# Substitutions in a minibinder against an XRE family transcriptional regulator

The target is a bacterial transcriptional regulator of the XRE family.

Target sequence: MSNIKYLLGKRIKEIRLRRKYTQEKLAEMSNIEIPSLSNIENGKNYPNSETLLKISNALDVRPFELFMFDYYLPKEIMIEEMINLMQENEDLAQKMYKYFLCIK

Starting binder sequence: SDEEERELRAFLRAAGLSREQVERLVAREVAMERRYAERLRSGDPETAERKHLAEGASLGFSIAKAIAGID

The predicted pose of the binder on its target:
């Protein structure tokens, strides 16, 4: 089973559950068949581009958010990557620091 | 498999990514699958699964950036 296919299906399911939607409800809102949604969530099929847009709209997210998989990275790995990115881009570092001061 | 690779390639192209972006991302997916298989043969299956999912999440963010035009 493709890792990306599985993770995409899992991400869609996670957002659906946060919205407290059943598969039946999301399929209706997306104007797609329930078996099609089930196959996507279970990692059996990729959505086509139209279906991807319909699902993202129904979940009230941008399509790229469906690929922000909520699998937890170990804290140390996450921190290391953030440091590397900010070291390579001073403008990014300034923006992230100001944002961090706002939400801390 | 060749079929899974072809499905991923078609999916990413349909999502609007350039041919160059797609080939780079597919190459990463193939490498990830190879590493997963190696870890399963030589180590703890639970650790192999955790690392595989973490690598998949990283690739997912790369896809998200490409789709959003931040790449």
């Amino acid at each position: 089973m493709s890792n990306i296919k599985y993770l995409l299906g899992k991400r869609i399911k996670e957002i659906r559950l946060r919205r407290k939607y059943t598969q039946e409800k999301l399929a209706e809102m997306s104007n797609i068949e329930i078996p099609s949604l089930s196959n996507i969530e279970n990692g059996k099929n990729y959505p086509n581009s139209e279906t991807l847009l319909k699902i993202s709209n129904a979940l009230d997210v941008r399509p790229f958010e469906l690929f922000m998989f909520d699998y937890y990275l170990p804290k140390e790995i996450m921190i290391e990557e953030m440091i590397n990115l900010m070291q390579e881009n001073e403008d990014l570092a300034q923006k992230m620091y100001k944002y961090f001061l706002c939400i801390k | 498999s060749d079929e899974e690779e072809r499905e991923l390639r078609a999916f990413l192209r349909a999502a609007g990514l350039s041919r160059e972006q797609v080939e780079r991302l597919v190459a990463r997916e193939v490498a990830m699958e190879r590493r997963y298989a190696e870890r399963l043969r030589s180590g703890d299956p639970e650790t192999a699964e955790r690392k595989h999912l973490a690598e998949g999440a990283s690739l997912g963010f790369s896809i998200a950036k490409a789709i959003a035009g931040i790449d």

All structures of the complex, and all effects on binding inferred from them, are computed rather than measured.

Candidate 1. The binder receives R to K at position 50 and I to T at position 63, both in helix 3. The predicted outcome for engagement of the target is a loss. Binder I63 lies against target I4 and F67, whereas T63 reaches only F67. Binder R50 grazes target P74, and K50 instead meets I77. Elsewhere, binder E29 gains a hydrogen bond to the backbone of target N3, while binder H52 loses one to N3 and binder A54 leaves target Y71. A smaller, polar threonine plausibly suits this hydrophobic patch less well, although the two substitutions are not separated. The starting design remains the incumbent.

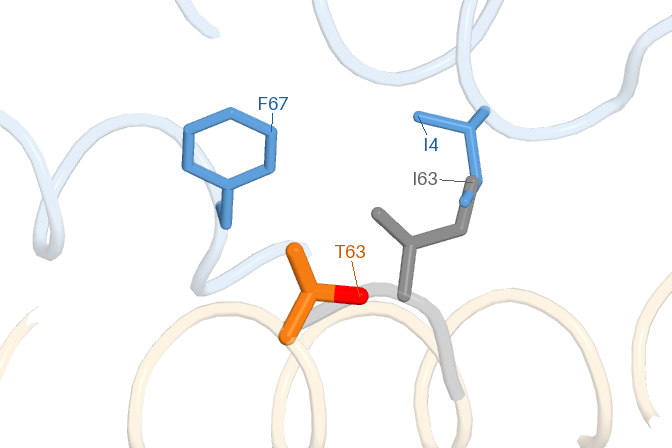
I to T at binder position 63 beside target I4 and F67, with the old side chain in gray, the new one in orange and target residues in blue. Dashes in these pictures mark polar contacts in a single prediction; the text counts only contacts that most of the models share.

Candidate 2. If E to Y at position 29 and S to R at position 42 are applied to helix 2, predicted binding goes up. Binder E29 only brushes target S2, N3 and I4, whereas Y29 hydrogen-bonds to S2 and rests against I4. Tyrosine offers a hydroxyl for the serine and a nonpolar ring for the isoleucine. Position 42 has no lasting target contact before or after, so Y29 is the likelier contributor, though it is not tested alone. The gain comes despite the loss of hydrogen bonds from binder E4 to the target M1 backbone and from binder H52 to target N3, and of the contact between binder L8 and target I4. This candidate becomes the incumbent, carrying both substitutions forward.

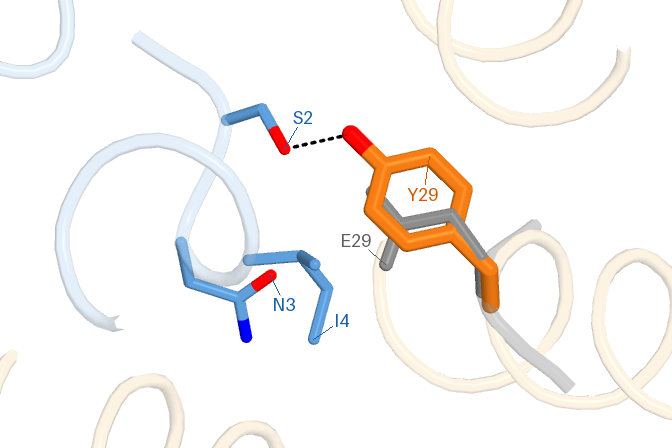
E to Y at binder position 29 with target S2, N3 and I4, the old binder laid onto the new pose.

Candidate 3. The substitutions are Y to I at position 29, A to E at position 54 and I to V at position 63. The modelled interface is plausibly much less stable. Binder I29 touches target M1, giving up the tyrosine's hydrogen bond to S2 and its contact with I4. Binder E54 still meets target P74 and V63 still meets F67, but binder L53 loses target L7. Removing the tyrosine, placing a charge beside a proline and shortening a hydrophobic side chain could each contribute. The incumbent is retained.

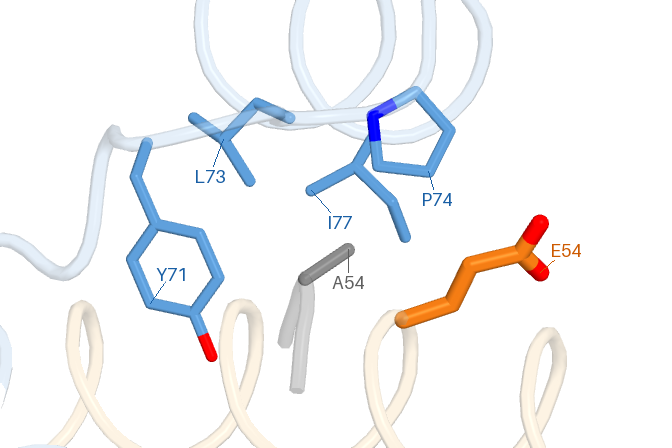
A to E at binder position 54 with target Y71, L73, P74 and I77.

Candidate 4. Helix 3 receives L to W at position 53, G to Y at position 56 and F to V at position 61. Together these are expected to weaken the complex greatly. No reliable binding arrangement emerges, so only the old contacts can be read. Binder L53 sits against target Y6, L7 and Y71, G56 lies close to target N3, I4, L7 and F69, and F61 covers target M68. Large rings at 53 and 56 may not fit where the helix approaches the target so closely, and valine may be too short for M68. None is kept.

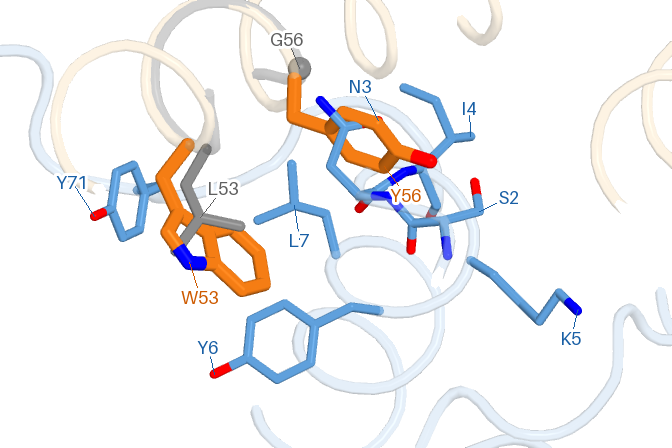
L to W at binder position 53 and G to Y at position 56 with target S2 through L7 and Y71, the variant laid onto the earlier design's pose.

Candidate 5. With Y to F at position 29 and A to L at position 64, the predicted outcome for target engagement is a large loss. The model cannot place this binder with confidence. Phenylalanine lacks the hydroxyl that binder Y29 offers to target S2. Binder A64 sits against target F64 and F67, where there may be room for a methyl group but not for leucine. Either change could be responsible, and the incumbent stands.

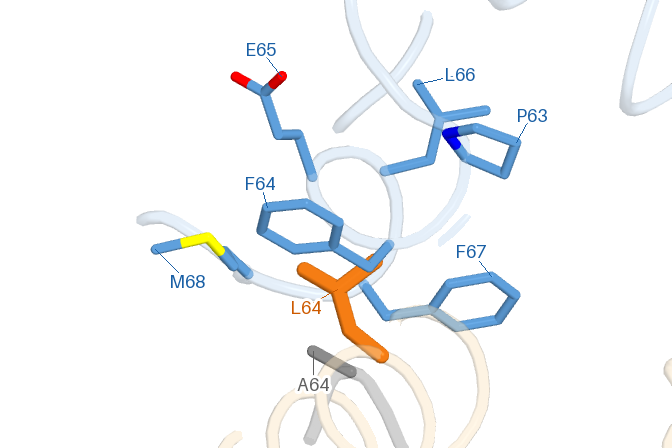
A to L at binder position 64 with target P63 through M68, the variant laid onto the earlier design's pose.

Candidate 6. If helix 1 takes E to S at position 7 and L to I at position 8, predicted binding falls sharply. In the incumbent, binder E7 forms a salt bridge with target K5, and both E7 and binder L8 lean on target Y46. Serine has neither the charge nor the reach of glutamate, and isoleucine branches closer to the backbone than leucine. These explanations are inferences, since the candidate has no dependable pose. Both substitutions are dropped.

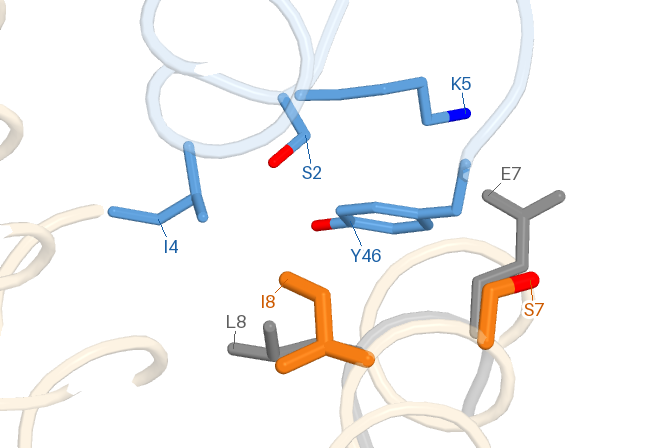
E to S at binder position 7 and L to I at position 8 with target S2, I4, K5 and Y46, the variant laid onto the earlier design's pose.

Candidate 7. After G to S at position 60, F to M at position 61 and I to V at position 63, the computed interface is plausibly far less stable. Its geometry is too uncertain to assign new contacts. Binder G60 skims target F67 and F69, so even serine may crowd that spot. Methionine removes the ring that binder F61 lays on target M68, and valine offers target F67 less surface than isoleucine. The incumbent is unchanged.

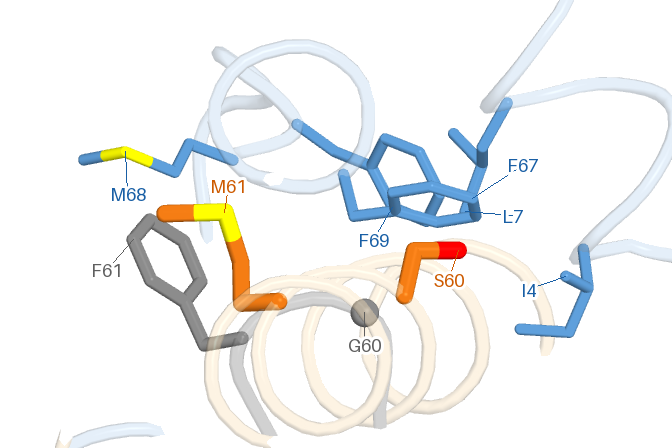
G to S at binder position 60 and F to M at position 61 with target I4, L7, F67, M68 and F69, the variant laid onto the earlier design's pose.

Candidate 8. The pair A to Y at position 54 and I to L at position 63 is expected to weaken the complex severely. No trustworthy pose is obtained. Binder A54 adjoins target P74, where tyrosine would add considerable bulk. Leucine matches binder I63 in size and hydrophobicity but would present a different shape to target F67. The old contacts do not show which matters more, and neither is adopted.

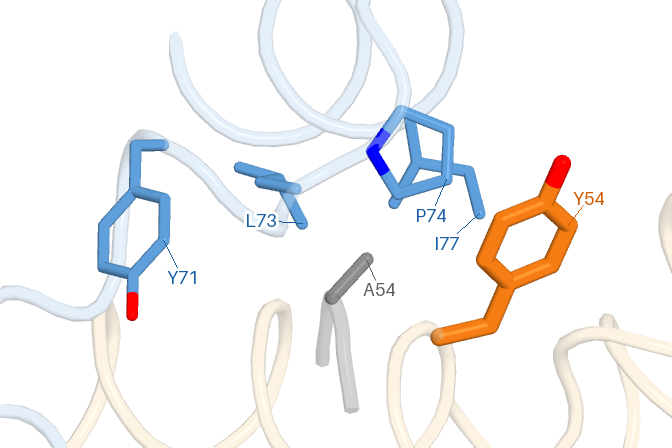
A to Y at binder position 54 with target Y71, L73, P74 and I77.

Candidate 9. For E to Y at position 7 with F to Y at position 61, the predicted result is a large loss of engagement. The binder finds no well-defined position on the target. Tyrosine at binder position 7 cannot form the salt bridge to target K5, and at position 61 it adds a polar hydroxyl to a nonpolar contact with target M68. The lost charge is a plausible cause but is not isolated. The incumbent stays.

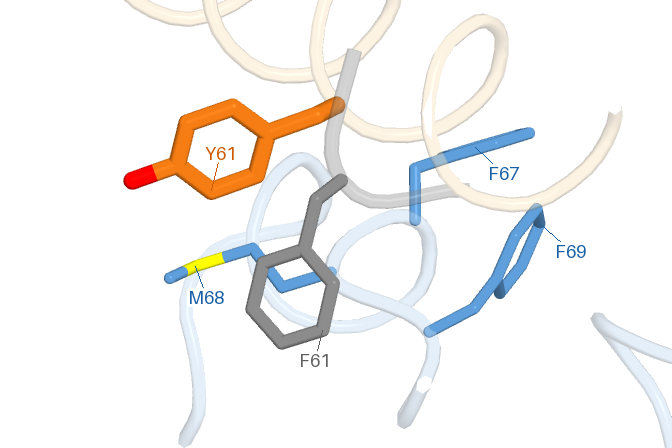
F to Y at binder position 61 with target F67, M68 and F69.

Candidate 10. If F to V at position 11, A to L at position 14 and I to L at position 67 are applied, modelled binding drops steeply. Binder F11, in helix 1, nestles among target L8, Y46, P47, L52 and F67, whereas V11 reaches only Y46. Binder L14 makes fuller contact with target S49 than alanine does, and L67 keeps target F64 and F67. Emptying the largely hydrophobic pocket around position 11 is the most evident explanation, and the added contact at 14 does not compensate. The candidate is set aside.

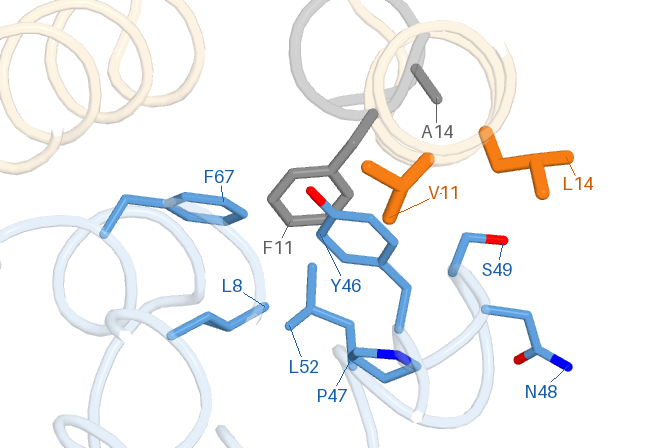
F to V at binder position 11 and A to L at position 14 with target L8, Y46, P47, N48, S49, L52 and F67.

Candidate 11. Helix 3 takes A to L at position 54, F to Y at position 61 and A to F at position 68. The predicted interface is plausibly much less stable. The binder shifts, and each substituted residue changes partners: position 54 moves from target P74 to I77, position 61 from M68 to F64, and position 68 from F64 to P63 and F67. Binder R50 picks up target I77, but binder F11 loses target L8 and P47, and binder H52 loses its backbone hydrogen bond to target N3. The added bulk appears to displace the binder at the expense of established contacts. The incumbent is retained.

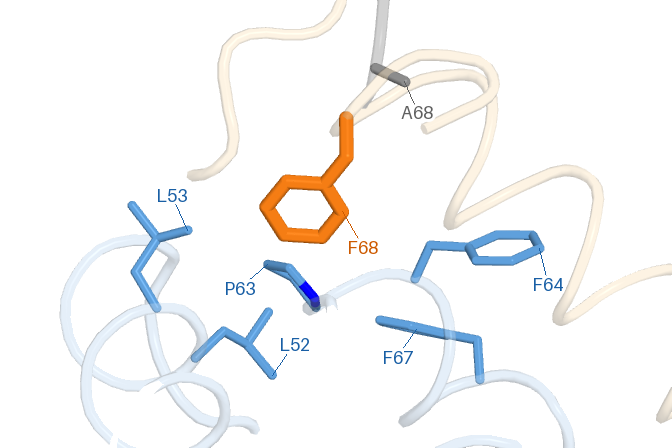
A to F at binder position 68 with target L52, L53, P63, F64 and F67, the old binder laid onto the new pose.

Candidate 12. The combination of L to F at position 8, R to Y at position 50 and I to A at position 67 is expected to weaken the complex greatly. Binder I67 lies against target F64 and F67, whereas A67 has no persistent partner. The pose shifts, with binder F8 meeting target I4 in place of Y46, binder Y50 meeting target L73, and binder A57 leaving target F69. Alanine is probably too short to cover the target's aromatic rings, though all three substitutions may contribute. None is carried forward.

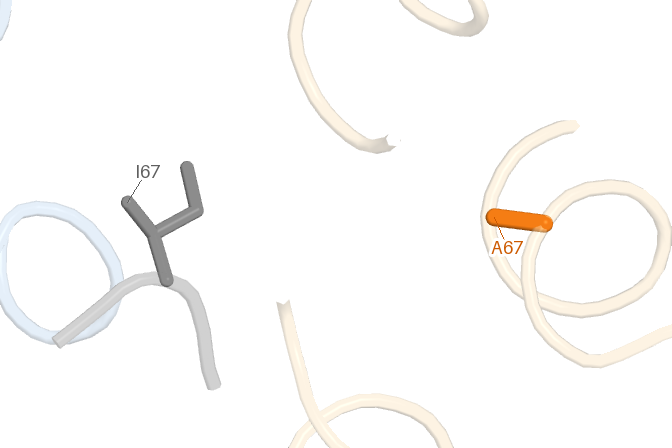
I to A at binder position 67, the old binder laid onto the new pose, with no target residue near enough to be drawn.

Candidate 13. With E to D at position 4 and E to V at position 7, the computed outcome for engagement is a large loss. The prediction does not settle on a pose. Binder E4 touches target S2 and hydrogen-bonds to its backbone, which the shorter aspartate may fail to reach. Valine at binder position 7 removes the charge paired with target K5. The incumbent keeps both glutamates.

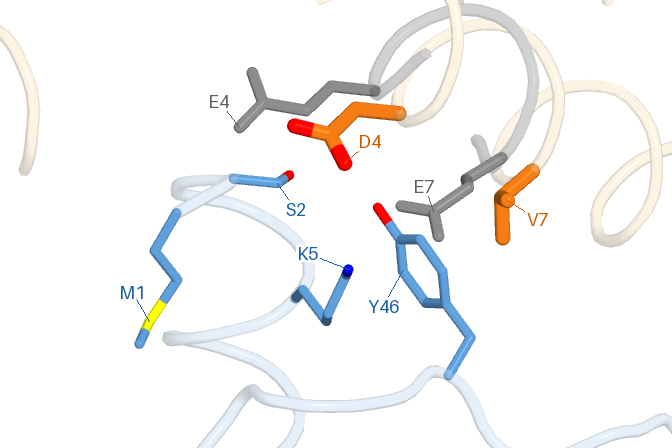
E to D at binder position 4 and E to V at position 7 with target M1, S2, K5 and Y46, the variant laid onto the earlier design's pose.

Candidate 14. If L to Q at position 53, G to H at position 60 and A to L at position 64 are applied, predicted binding goes down markedly. No credible placement results. Glutamine would bring a polar amide to the surface formed by target Y6, L7 and Y71. Histidine and leucine enlarge small binder residues facing target F64, F67 and F69. As in candidates 5 and 7, crowding along this face of helix 3 is a reasonable inference. The incumbent stands.

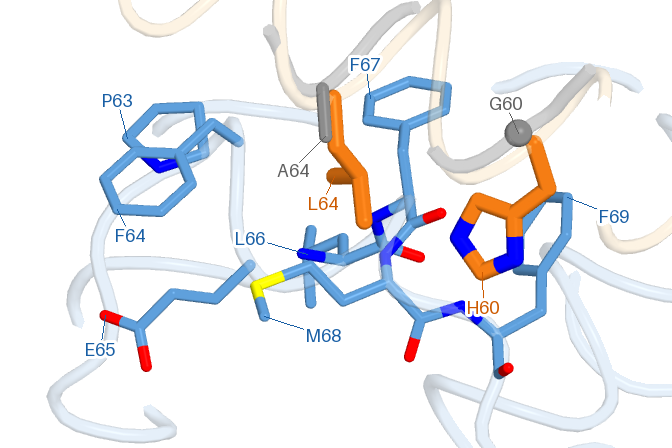
G to H at binder position 60 and A to L at position 64 with target P63 through F69, the variant laid onto the earlier design's pose.

Candidate 15. After E to D at position 4 and E to G at position 7, the modelled interface is plausibly far less stable. Again the pose is unresolved. Glycine leaves the binder no side chain for target K5 or Y46 and may also loosen helix 1. Serine, tyrosine, valine and glycine at position 7 all lack the negative charge and all accompany large predicted losses, although each comes with another substitution. This pair is discarded.

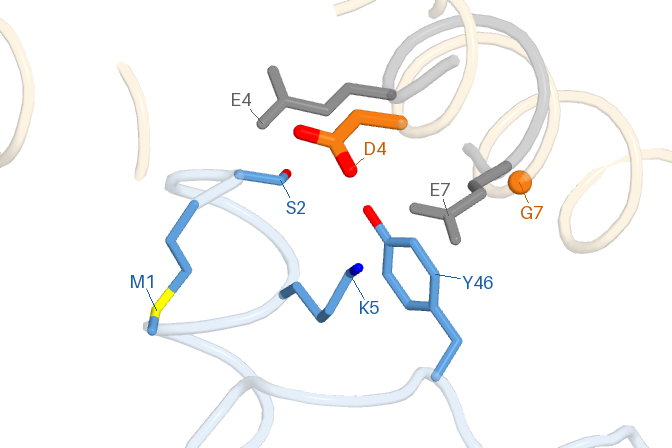
E to D at binder position 4 and E to G at position 7 with target M1, S2, K5 and Y46, the variant laid onto the earlier design's pose.

Candidate 16. Helix 2 receives A to E at position 31 and M to G at position 32, and helix 3 receives T to E at position 47. These are expected to strengthen the complex. None of the new residues contacts the target consistently, and of the old ones only M32 grazes target N3. Elsewhere, binder L8 regains target I4 and binder Y29 settles against target S2. A small adjustment of fit is possible, but the contacts do not explain the gain or assign it to one substitution. This candidate becomes the incumbent.

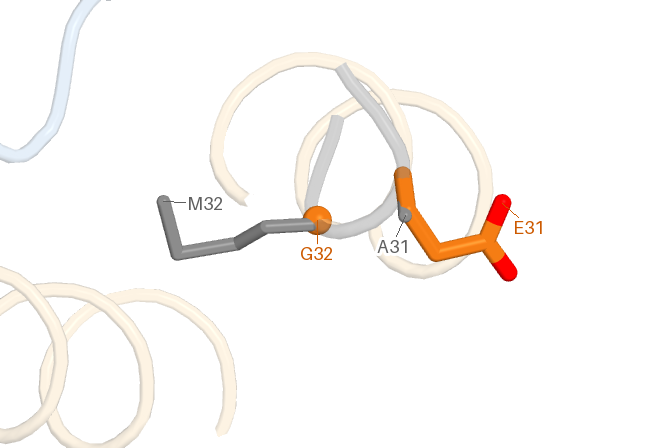
A to E at binder position 31 and M to G at position 32, the old binder laid onto the new pose, with no target residue near enough to be drawn.

Candidate 16 is the best design overall, with a confidently modelled interface and far better predicted binding than the start. It carries Y29 and R42 from candidate 2, together with E31, G32 and E47.

Final binder sequence: SDEEERELRAFLRAAGLSREQVERLVARYVEGERRYAERLRRGDPEEAERKHLAEGASLGFSIAKAIAGID

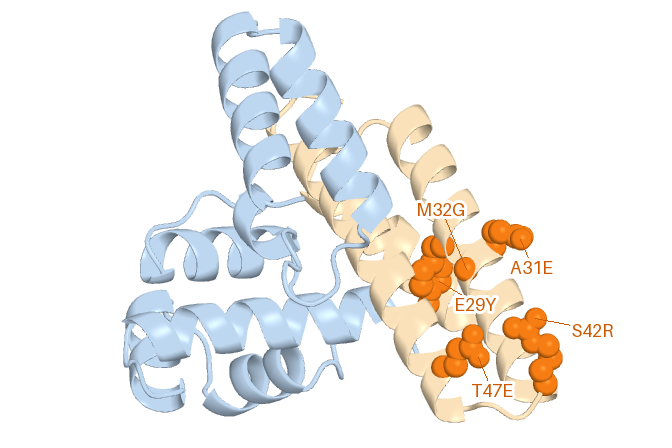
The whole final complex, with the target in pale blue, the binder in pale orange and side chains that differ from the start as orange spheres.

The predictions favor a binder that pairs polar contacts near the target's N terminus with a closely fitted hydrophobic face. In helix 1, they favor E4 for the target S2 backbone, E7 for target K5, L8 for target I4 and Y46, and the large ring of F11 for the pocket of target L8, Y46, P47, L52 and F67. In helix 2, they favor Y29 against target S2 and I4, although its hydrogen bond is not evident in the final model. In helix 3, the backbone of H52 hydrogen-bonds to target N3, while L53 covers target Y6 and L7, L59 covers I4, F61 covers M68, and I63 and I67 cover the patch formed by F64 and F67. Small residues appear preferable at binder positions 54, 56, 60, 64 and 68.

The predictions disfavor adding bulk at those small positions, removing the charge at 7, and shrinking or adding polarity to the hydrophobic contacts. Because every candidate combines substitutions, these preferences are inferred from patterns rather than established for single residues.